# Side-chain replacements in a minibinder against Cas2

The target is the CRISPR-associated endoribonuclease Cas2 from Thomasclavelia.

Target sequence: MKIKNYNYVIVCYDIGEKRVNKIFKICKKYLPHYQYSIFKGPITPSKLILLKKELQKAINKKEDCVSIIKLQSEDSFDEEVLGSQKEENKDSLII

Starting binder sequence: PSPAERLVARLDKKILPLRRKKSRGMIEMVMLMIAVAQNPGSGTAPAKKRRIRELDREVGRLFPIVDGLNAQNRAAEAIVRAERAQ

Backbone model:
């Protein structure tokens, strides 16, 4: 599997309510918000390292989960929009 | 325990399984989207797309439910904090 030459990621998280706003703000510094608790877009490996470090400091390792899916490029991901295309940059992901 | 403390405990027990269901749905949806993107001509792609639509509806349904329960829990926790500050 050729994941080490990645330029695109998908970040999906399950974070407790007390921390979810902080995690959203951290992710938003590096990636565009997609919908729900999902961020996706291009990112350099060096920027991903920084993102991961910030997330590691902010999560509760016993309760929270962050899934990071690395893709070689955006071409490895075919976007399918379900529902309306309206959930940009909203607080609707507070859980 | 106080009434507010009991409510926090009940809400915590109710919130966690719903949050997990929502999160599992989101993760499955993302993994299906990736599978479709990597092999769009697959004979199984239509079934995966149908499953993605089902998951989107379920996750979308769960978001406001969990949000509402979290709001109740925040209010109850604020009462507990006030009781303990006395």
């Amino acid at each position: 599997m050729k994941i080490k030459n990645y330029n695109y990621v998908i970040v999906c998280y399950d974070i407790g309510e007390k921390r979810v706003n902080k995690i959203f703000k951290i992710c938003k510094k590096y990636l565009p918000h997609y919908q729900y608790s999902i961020f996706k877009g291009p990112i350099t490996p060096s920027k991903l390292i920084l993102l991961k470090k910030e997330l590691q400091k902010a999560i509760n390792k016993k309760e929270d989960c962050v899934s990071i899916i690395k893709l070689q490029s955006e071409d490895s991901f075919d976007e399918e929009v379900l529902g309306s295309q309206k959930e940009e940059n909203k607080d609707s992901l507070i859980i | 325990p106080s009434p507010a403390e009991r409510l926090v405990a009940r809400l915590d027990k109710k919130i966690l399984p719903l949050r997990r269901k929502k999160s599992r749905g989101m993760i499955e949806m993302v993994m299906l989207m990736i599978a479709v993107a990597q092999n769009p001509g697959s004979g199984t792609a239509p079934a995966k797309k149908r499953r993605i639509r089902e998951l989107d509806r379920e996750v979308g349904r769960l978001f406001p439910i969990v949000d509402g329960l979290n709001a109740q829990n925040r209010a109850a926790e604020a009462i507990v904090r006030a009781e303990r500050a006395q």

All structures and binding effects described here come from computation rather than experiment.

## 1. R19→I/M33→L/D56→I

In the starting binder, R19 forms salt bridges with target D14 and E63, M33 packs against target Y34 and F77, and D56 hydrogen-bonds to target Y36. The variant comes out behind in the prediction and has no reliable pose. Losing polar anchors on both helices is a plausible cause, though the replacements cannot be judged separately.

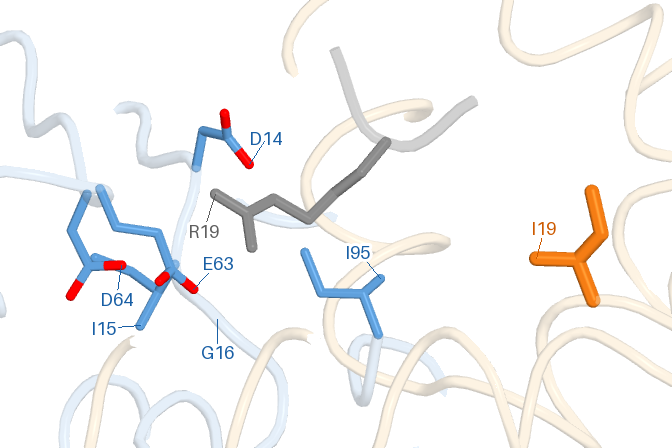
R19→I near target D14, E63 and D64, with the old side chain gray, the new one orange and target residues blue. Each close-up shows one of several predicted models, with close polar atoms joined by dashes; the description keeps to bonds found in a majority of the models.

## 2. K49→E

Binder K49, on helix 2, makes no lasting contact with the target. Reversing its charge is predicted to destabilize the complex. The binder's placement becomes uncertain, which the contacts do not explain.

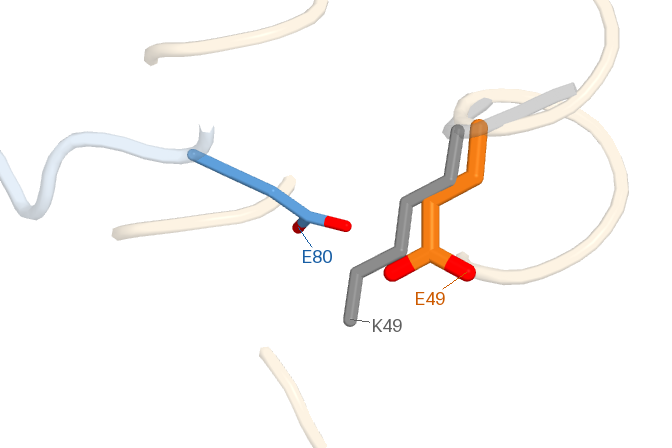
K49→E with target E80.

## 3. R19→A/M26→Q/R74→A

Binder R19 pairs with target D14 and E63, M26 lies against target Y36 and S37, and R74 pairs with target E17. This variant underperforms in silico, without a dependable pose. Removing positive charges that face acidic residues may be responsible, as may making position 26 polar.

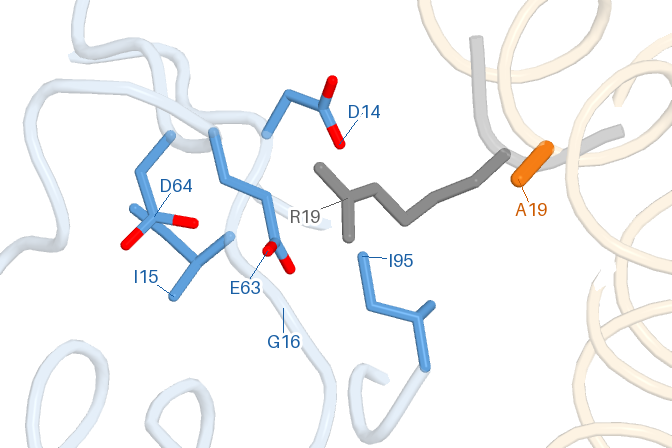
R19→A near target D14, E63 and D64.

## 4. V66→A

Binder V66, on helix 2, has no regular partner on the target. Predicted affinity holds about level, and the starting sequence remains the working design. Alanine makes no steady contact either. The salt bridges from binder R19 to target E63 and binder R20 to target D14 drop out, suggesting some slack in that charged network.

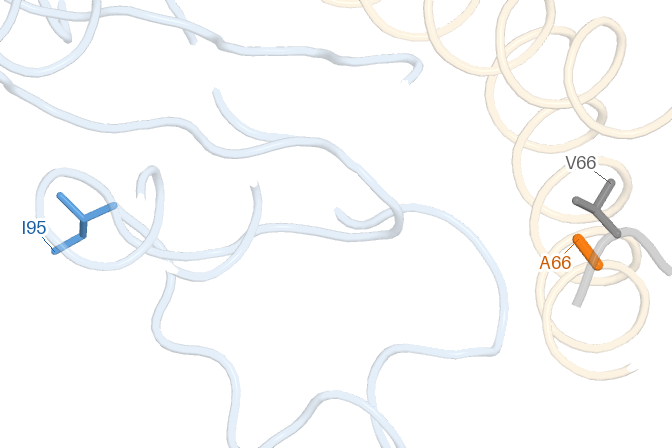
V66→A with target I95.

## 5. S23→F

Binder S23, on helix 1, touches only target D14. Predicted affinity rises sharply, and this becomes the working design. The phenyl ring spreads over target C12, Y13, D14 and C65, probably covering strand surface that serine is too small to reach. The pose shifts, bringing binder I27 onto target C12 and binder M31 onto target F77, which binder M33 leaves.

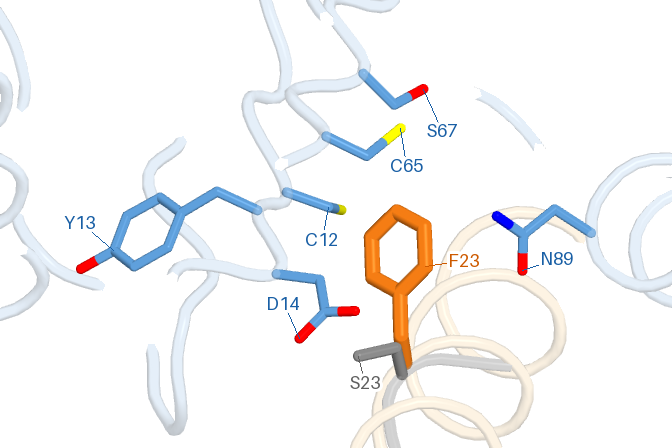
S23→F among target C12, Y13, D14 and C65.

## 6. M29→F

Binder M29 rests on target Y36. The variant is about even with the working design by the score and is not kept. In a shifted pose, the ring packs against target Q35 and I38, while binder M26 loses target I38 and binder M31 loses target F77. Gains and losses seem to cancel.

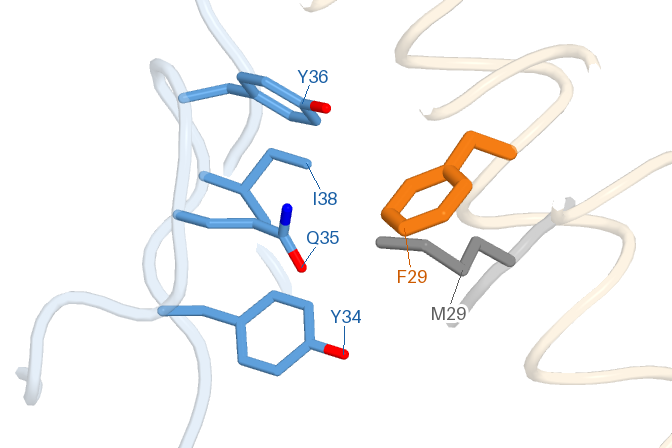
M29→F beside target Q35, Y36 and I38.

## 7. F23→Q/R24→D/N70→T

Binder F23 covers the patch around target C12, R24 forms a salt bridge with target E88, and N70 touches target E17. The variant falls far behind in the prediction, with no trustworthy pose. Given what the ring at 23 brought, its removal is the leading suspect, although aspartate at 24 could also repel target E88.

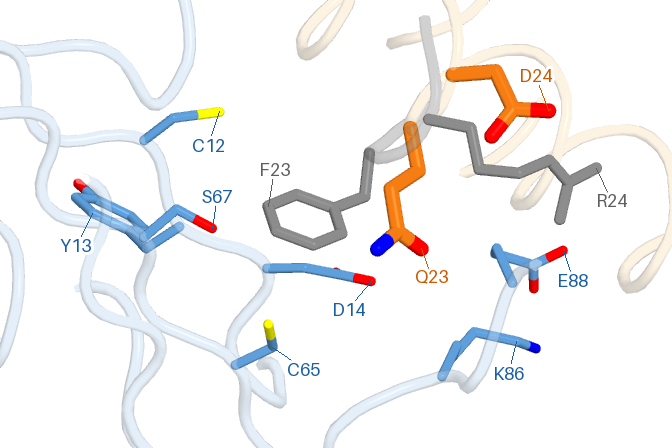
F23→Q/R24→D near target C12, D14, C65 and E88.

## 8. M29→V/V30→W/M33→I

On helix 1, binder M29 contacts target Y36, V30 sits on target I10, C12 and I38, and M33 meets target Y34 and K40. The combination is predicted to destabilize the complex greatly. Valine at 29 loses touch with the target, tryptophan extends to target Y34, K40 and F77, and isoleucine at 33 meets target F77. The pose moves, and binder M26, M31 and I34 lose packing, perhaps because tryptophan is too bulky for the middle of this face.

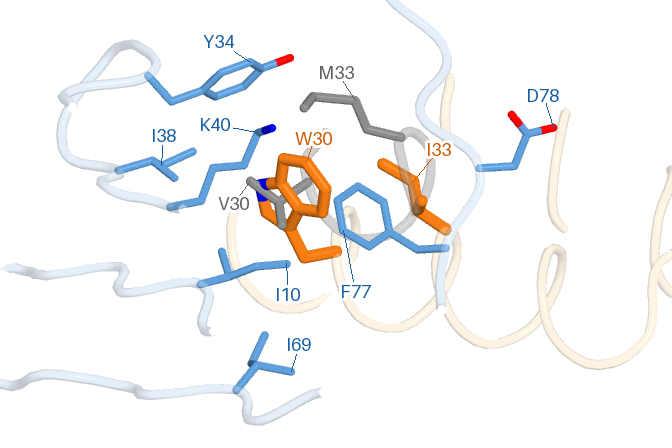
V30→W/M33→I among target I10, Y34, I38, K40 and F77.

## 9. V59→A/F63→H/E77→P

Binder V59 and F63 both pack against target Y36, and binder E77 pairs with target K18. The variant is far inferior by the score. In the altered pose, alanine only grazes target Y36, histidine meets target I95 instead, and proline has no steady partner. Uncovering the tyrosine probably hurts, and proline both removes a charge and may distort helix 2.

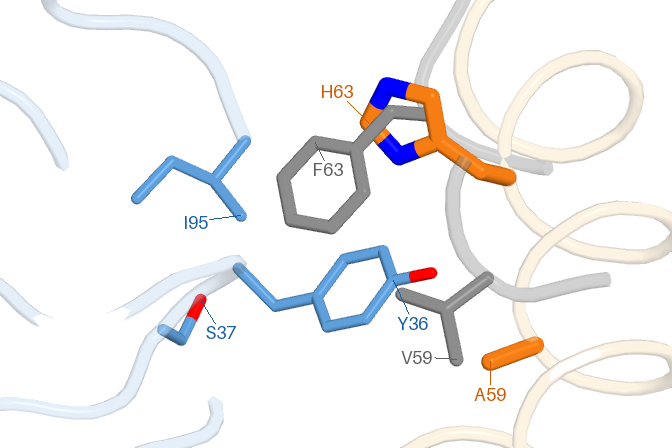
V59→A/F63→H with target Y36, S37 and I95.

## 10. R24→L

Binder R24 lies against target E88 and forms a salt bridge with it. Predicted affinity is essentially unchanged, and the working design keeps arginine. Leucine finds no lasting contact, so this salt bridge appears dispensable.

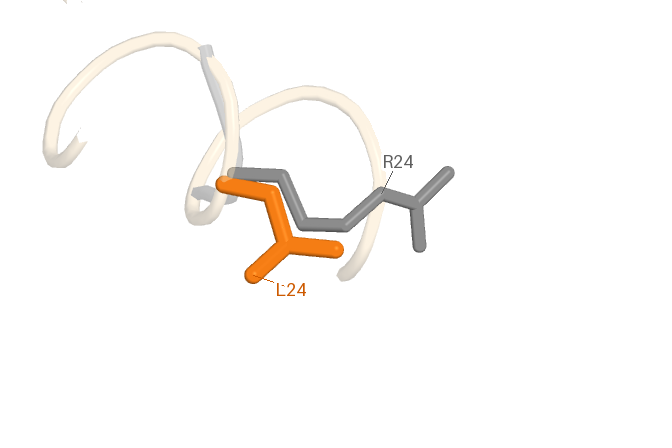
R24→L, with no target residue near enough to be drawn.

## 11. M29→F/M33→E/V59→I

Binder M29 and V59 contact target Y36, while M33 lies against target Y34 and K40. The variant outperforms in silico, and all three replacements enter the working design. Phenylalanine packs against target Y34, Q35 and I38, glutamate hydrogen-bonds to target Y34, and isoleucine stays on target Y36. Since M29→F alone made little difference, the gain may come from the new hydrogen bond, the larger side chain at 59, or the combination.

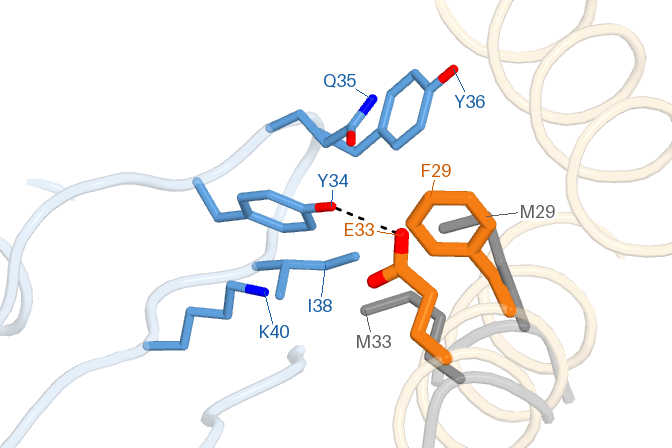
M29→F/M33→E beside target Y34, Q35, I38 and K40.

## 12. N70→Q

Binder N70 packs against target E17 and hydrogen-bonds to it. Predicted affinity falls. Glutamine keeps the packing but loses the bond, possibly because the extra methylene carries its amide out of position.

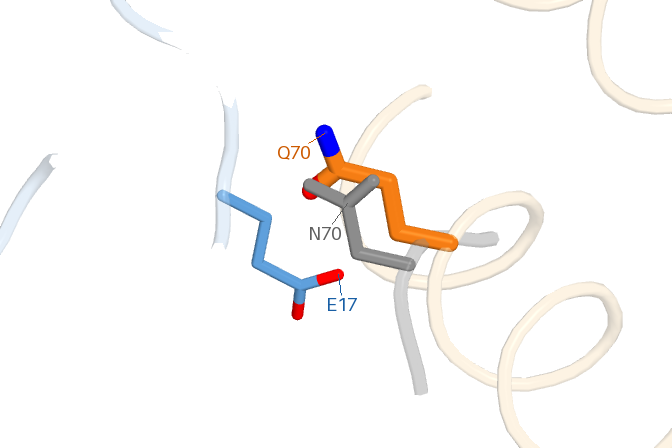
N70→Q next to target E17.

## 13. F29→Q

Binder F29 lies across target Y34, Q35 and I38. The replacement comes out behind in the prediction. Glutamine offers only a hydrogen bond to target Q35, and binder V30 loses target C12. A polar contact here apparently does not make up for lost nonpolar packing.

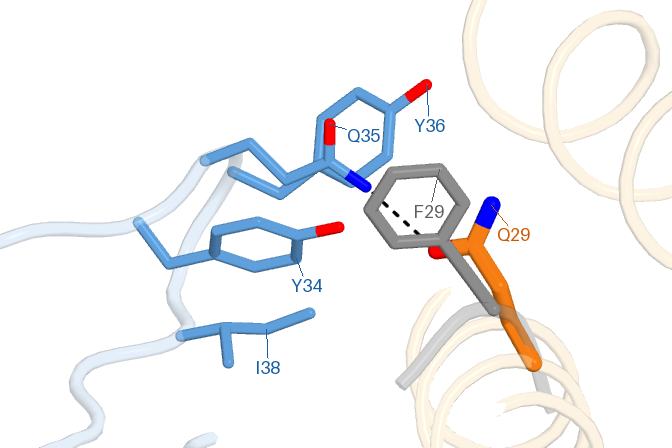
F29→Q near target Y34, Q35 and I38.

## 14. V30→R/M31→F/Q38→K

Binder V30 sits on target I10, C12 and I38, M31 contacts target I69 and F77, and Q38 just brushes target D75. The variant underperforms badly in silico, and no convincing pose emerges. Forcing a long, charged arginine onto the hydrophobic strands is the likeliest problem, though it is not tested alone.

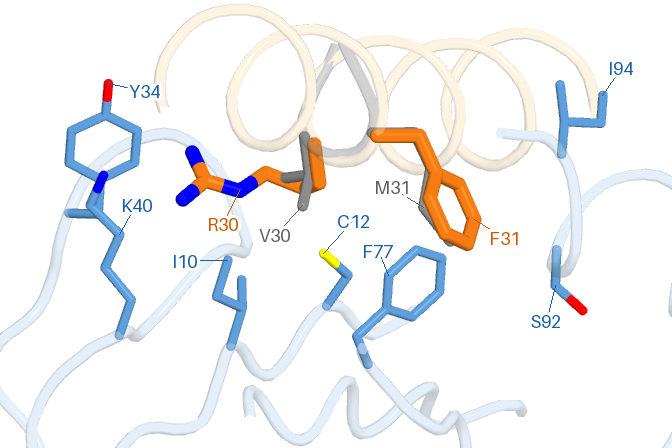
V30→R/M31→F near target I10, C12 and F77.

## 15. M31→V/I34→V/D56→E

Binder M31 packs against target I69 and F77, I34 against target I10 and L71, and D56 hydrogen-bonds to target Q35 and Y36. Predicted affinity falls steeply. Valine at 31 scarcely reaches target I69 and leaves target F77, while valine at 34 keeps the old partners and adds target K40. Glutamate at 56 loses the hydrogen bonds. The changes at 31 and 56 thus look more damaging, suggesting that length matters at both.

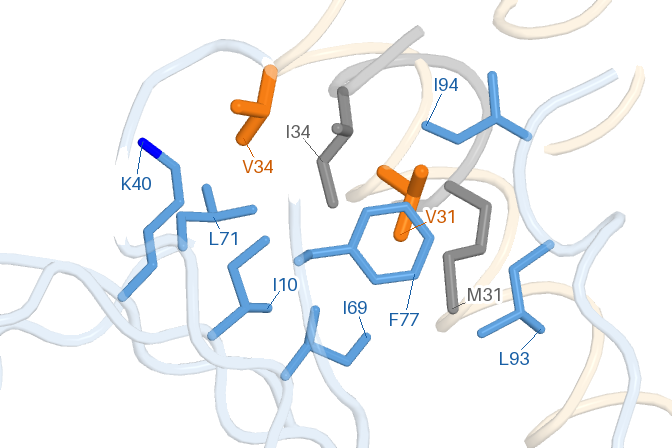
M31→V/I34→V among target I10, I69, L71 and F77.

## 16. F29→M

Binder F29 contacts target Y34, Q35 and I38. Restoring methionine comes out about level in the prediction, so phenylalanine stays. Methionine returns to target Y36, and binder E33 loses its packing on target Y34. Either sizeable nonpolar residue seems to serve, which points to positions 33 and 59 for the gain in variant 11.

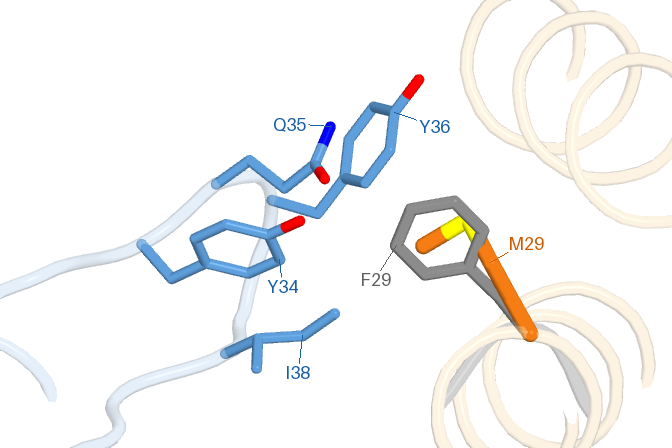
F29→M near target Y34, Q35, Y36 and I38.

## 17. K22→R

Binder K22, on helix 1, has no steady target partner. The replacement is predicted to stabilize the complex and joins the working design. Arginine forms a salt bridge with target D14. As the charge is unchanged, the benefit probably comes from the reach and hydrogen-bonding geometry of the guanidinium group.

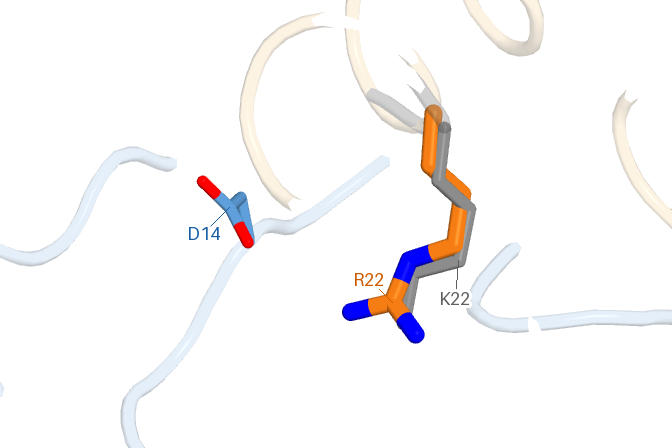
K22→R beside target D14.

## 18. R74→K

Binder R74 packs against target E17 and pairs with its charge. The variant performs about the same in silico and is not adopted. Lysine makes no lasting contact, but binder N70 gains a hydrogen bond to target E17, which may compensate.

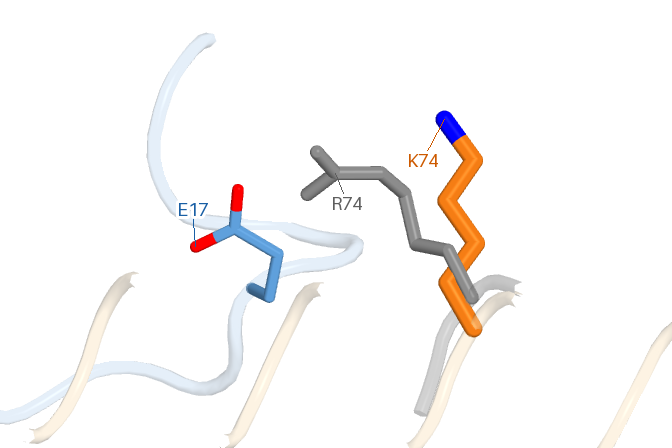
R74→K near target E17.

## What the predictions favor

The best design is variant 17, carrying K22→R/S23→F/M29→F/M33→E/V59→I. It is far superior to the start by the score, and its interface is modelled with confidence.

Final binder sequence: PSPAERLVARLDKKILPLRRKRFRGMIEFVMLEIAVAQNPGSGTAPAKKRRIRELDREIGRLFPIVDGLNAQNRAAEAIVRAERAQ

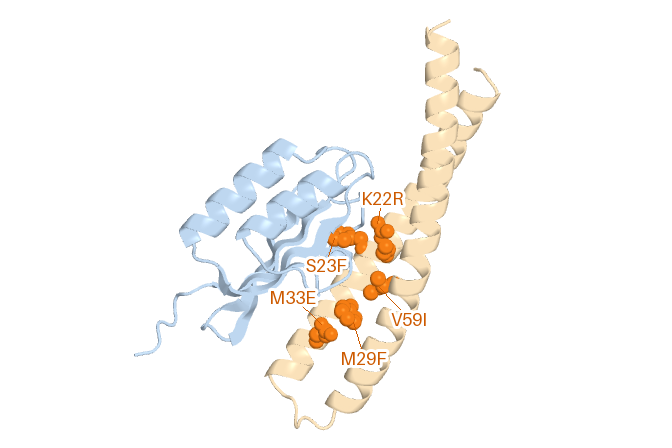
The final complex, with the target pale blue, the binder pale orange and side chains that differ from the start as orange spheres.

The predictions favor a nonpolar face on helix 1 laid across the target's strands. The clearest gain is phenylalanine at binder position 23, over target C12, Y13, D14 and C65. Binder M26, I27, V30, M31 and I34 continue that face toward target I10, I38, I69, L71 and F77. Position 29 takes phenylalanine or methionine, and glutamate at 33 can hydrogen-bond to target Y34.

Around this core, the models favor arginines at binder positions 19, 20 and 22, facing the acidic patch of target D14, E63 and D64. Helix 2 holds target Y36 with nonpolar I59 and F63 and a hydrogen bond from D56. Binder N70 and R74 meet target E17, and binder E77 pairs with target K18. Positions 24, 66 and 74 tolerate the single replacements tried there.

The predictions argue against glutamine at binder position 29 or 70 and glutamate at 49. With less certainty, because the evidence comes from combined replacements, they also discourage bulk or charge at 30, shortening 31, lengthening 56, removing the charge at 19, uncovering target Y36 and putting proline in helix 2.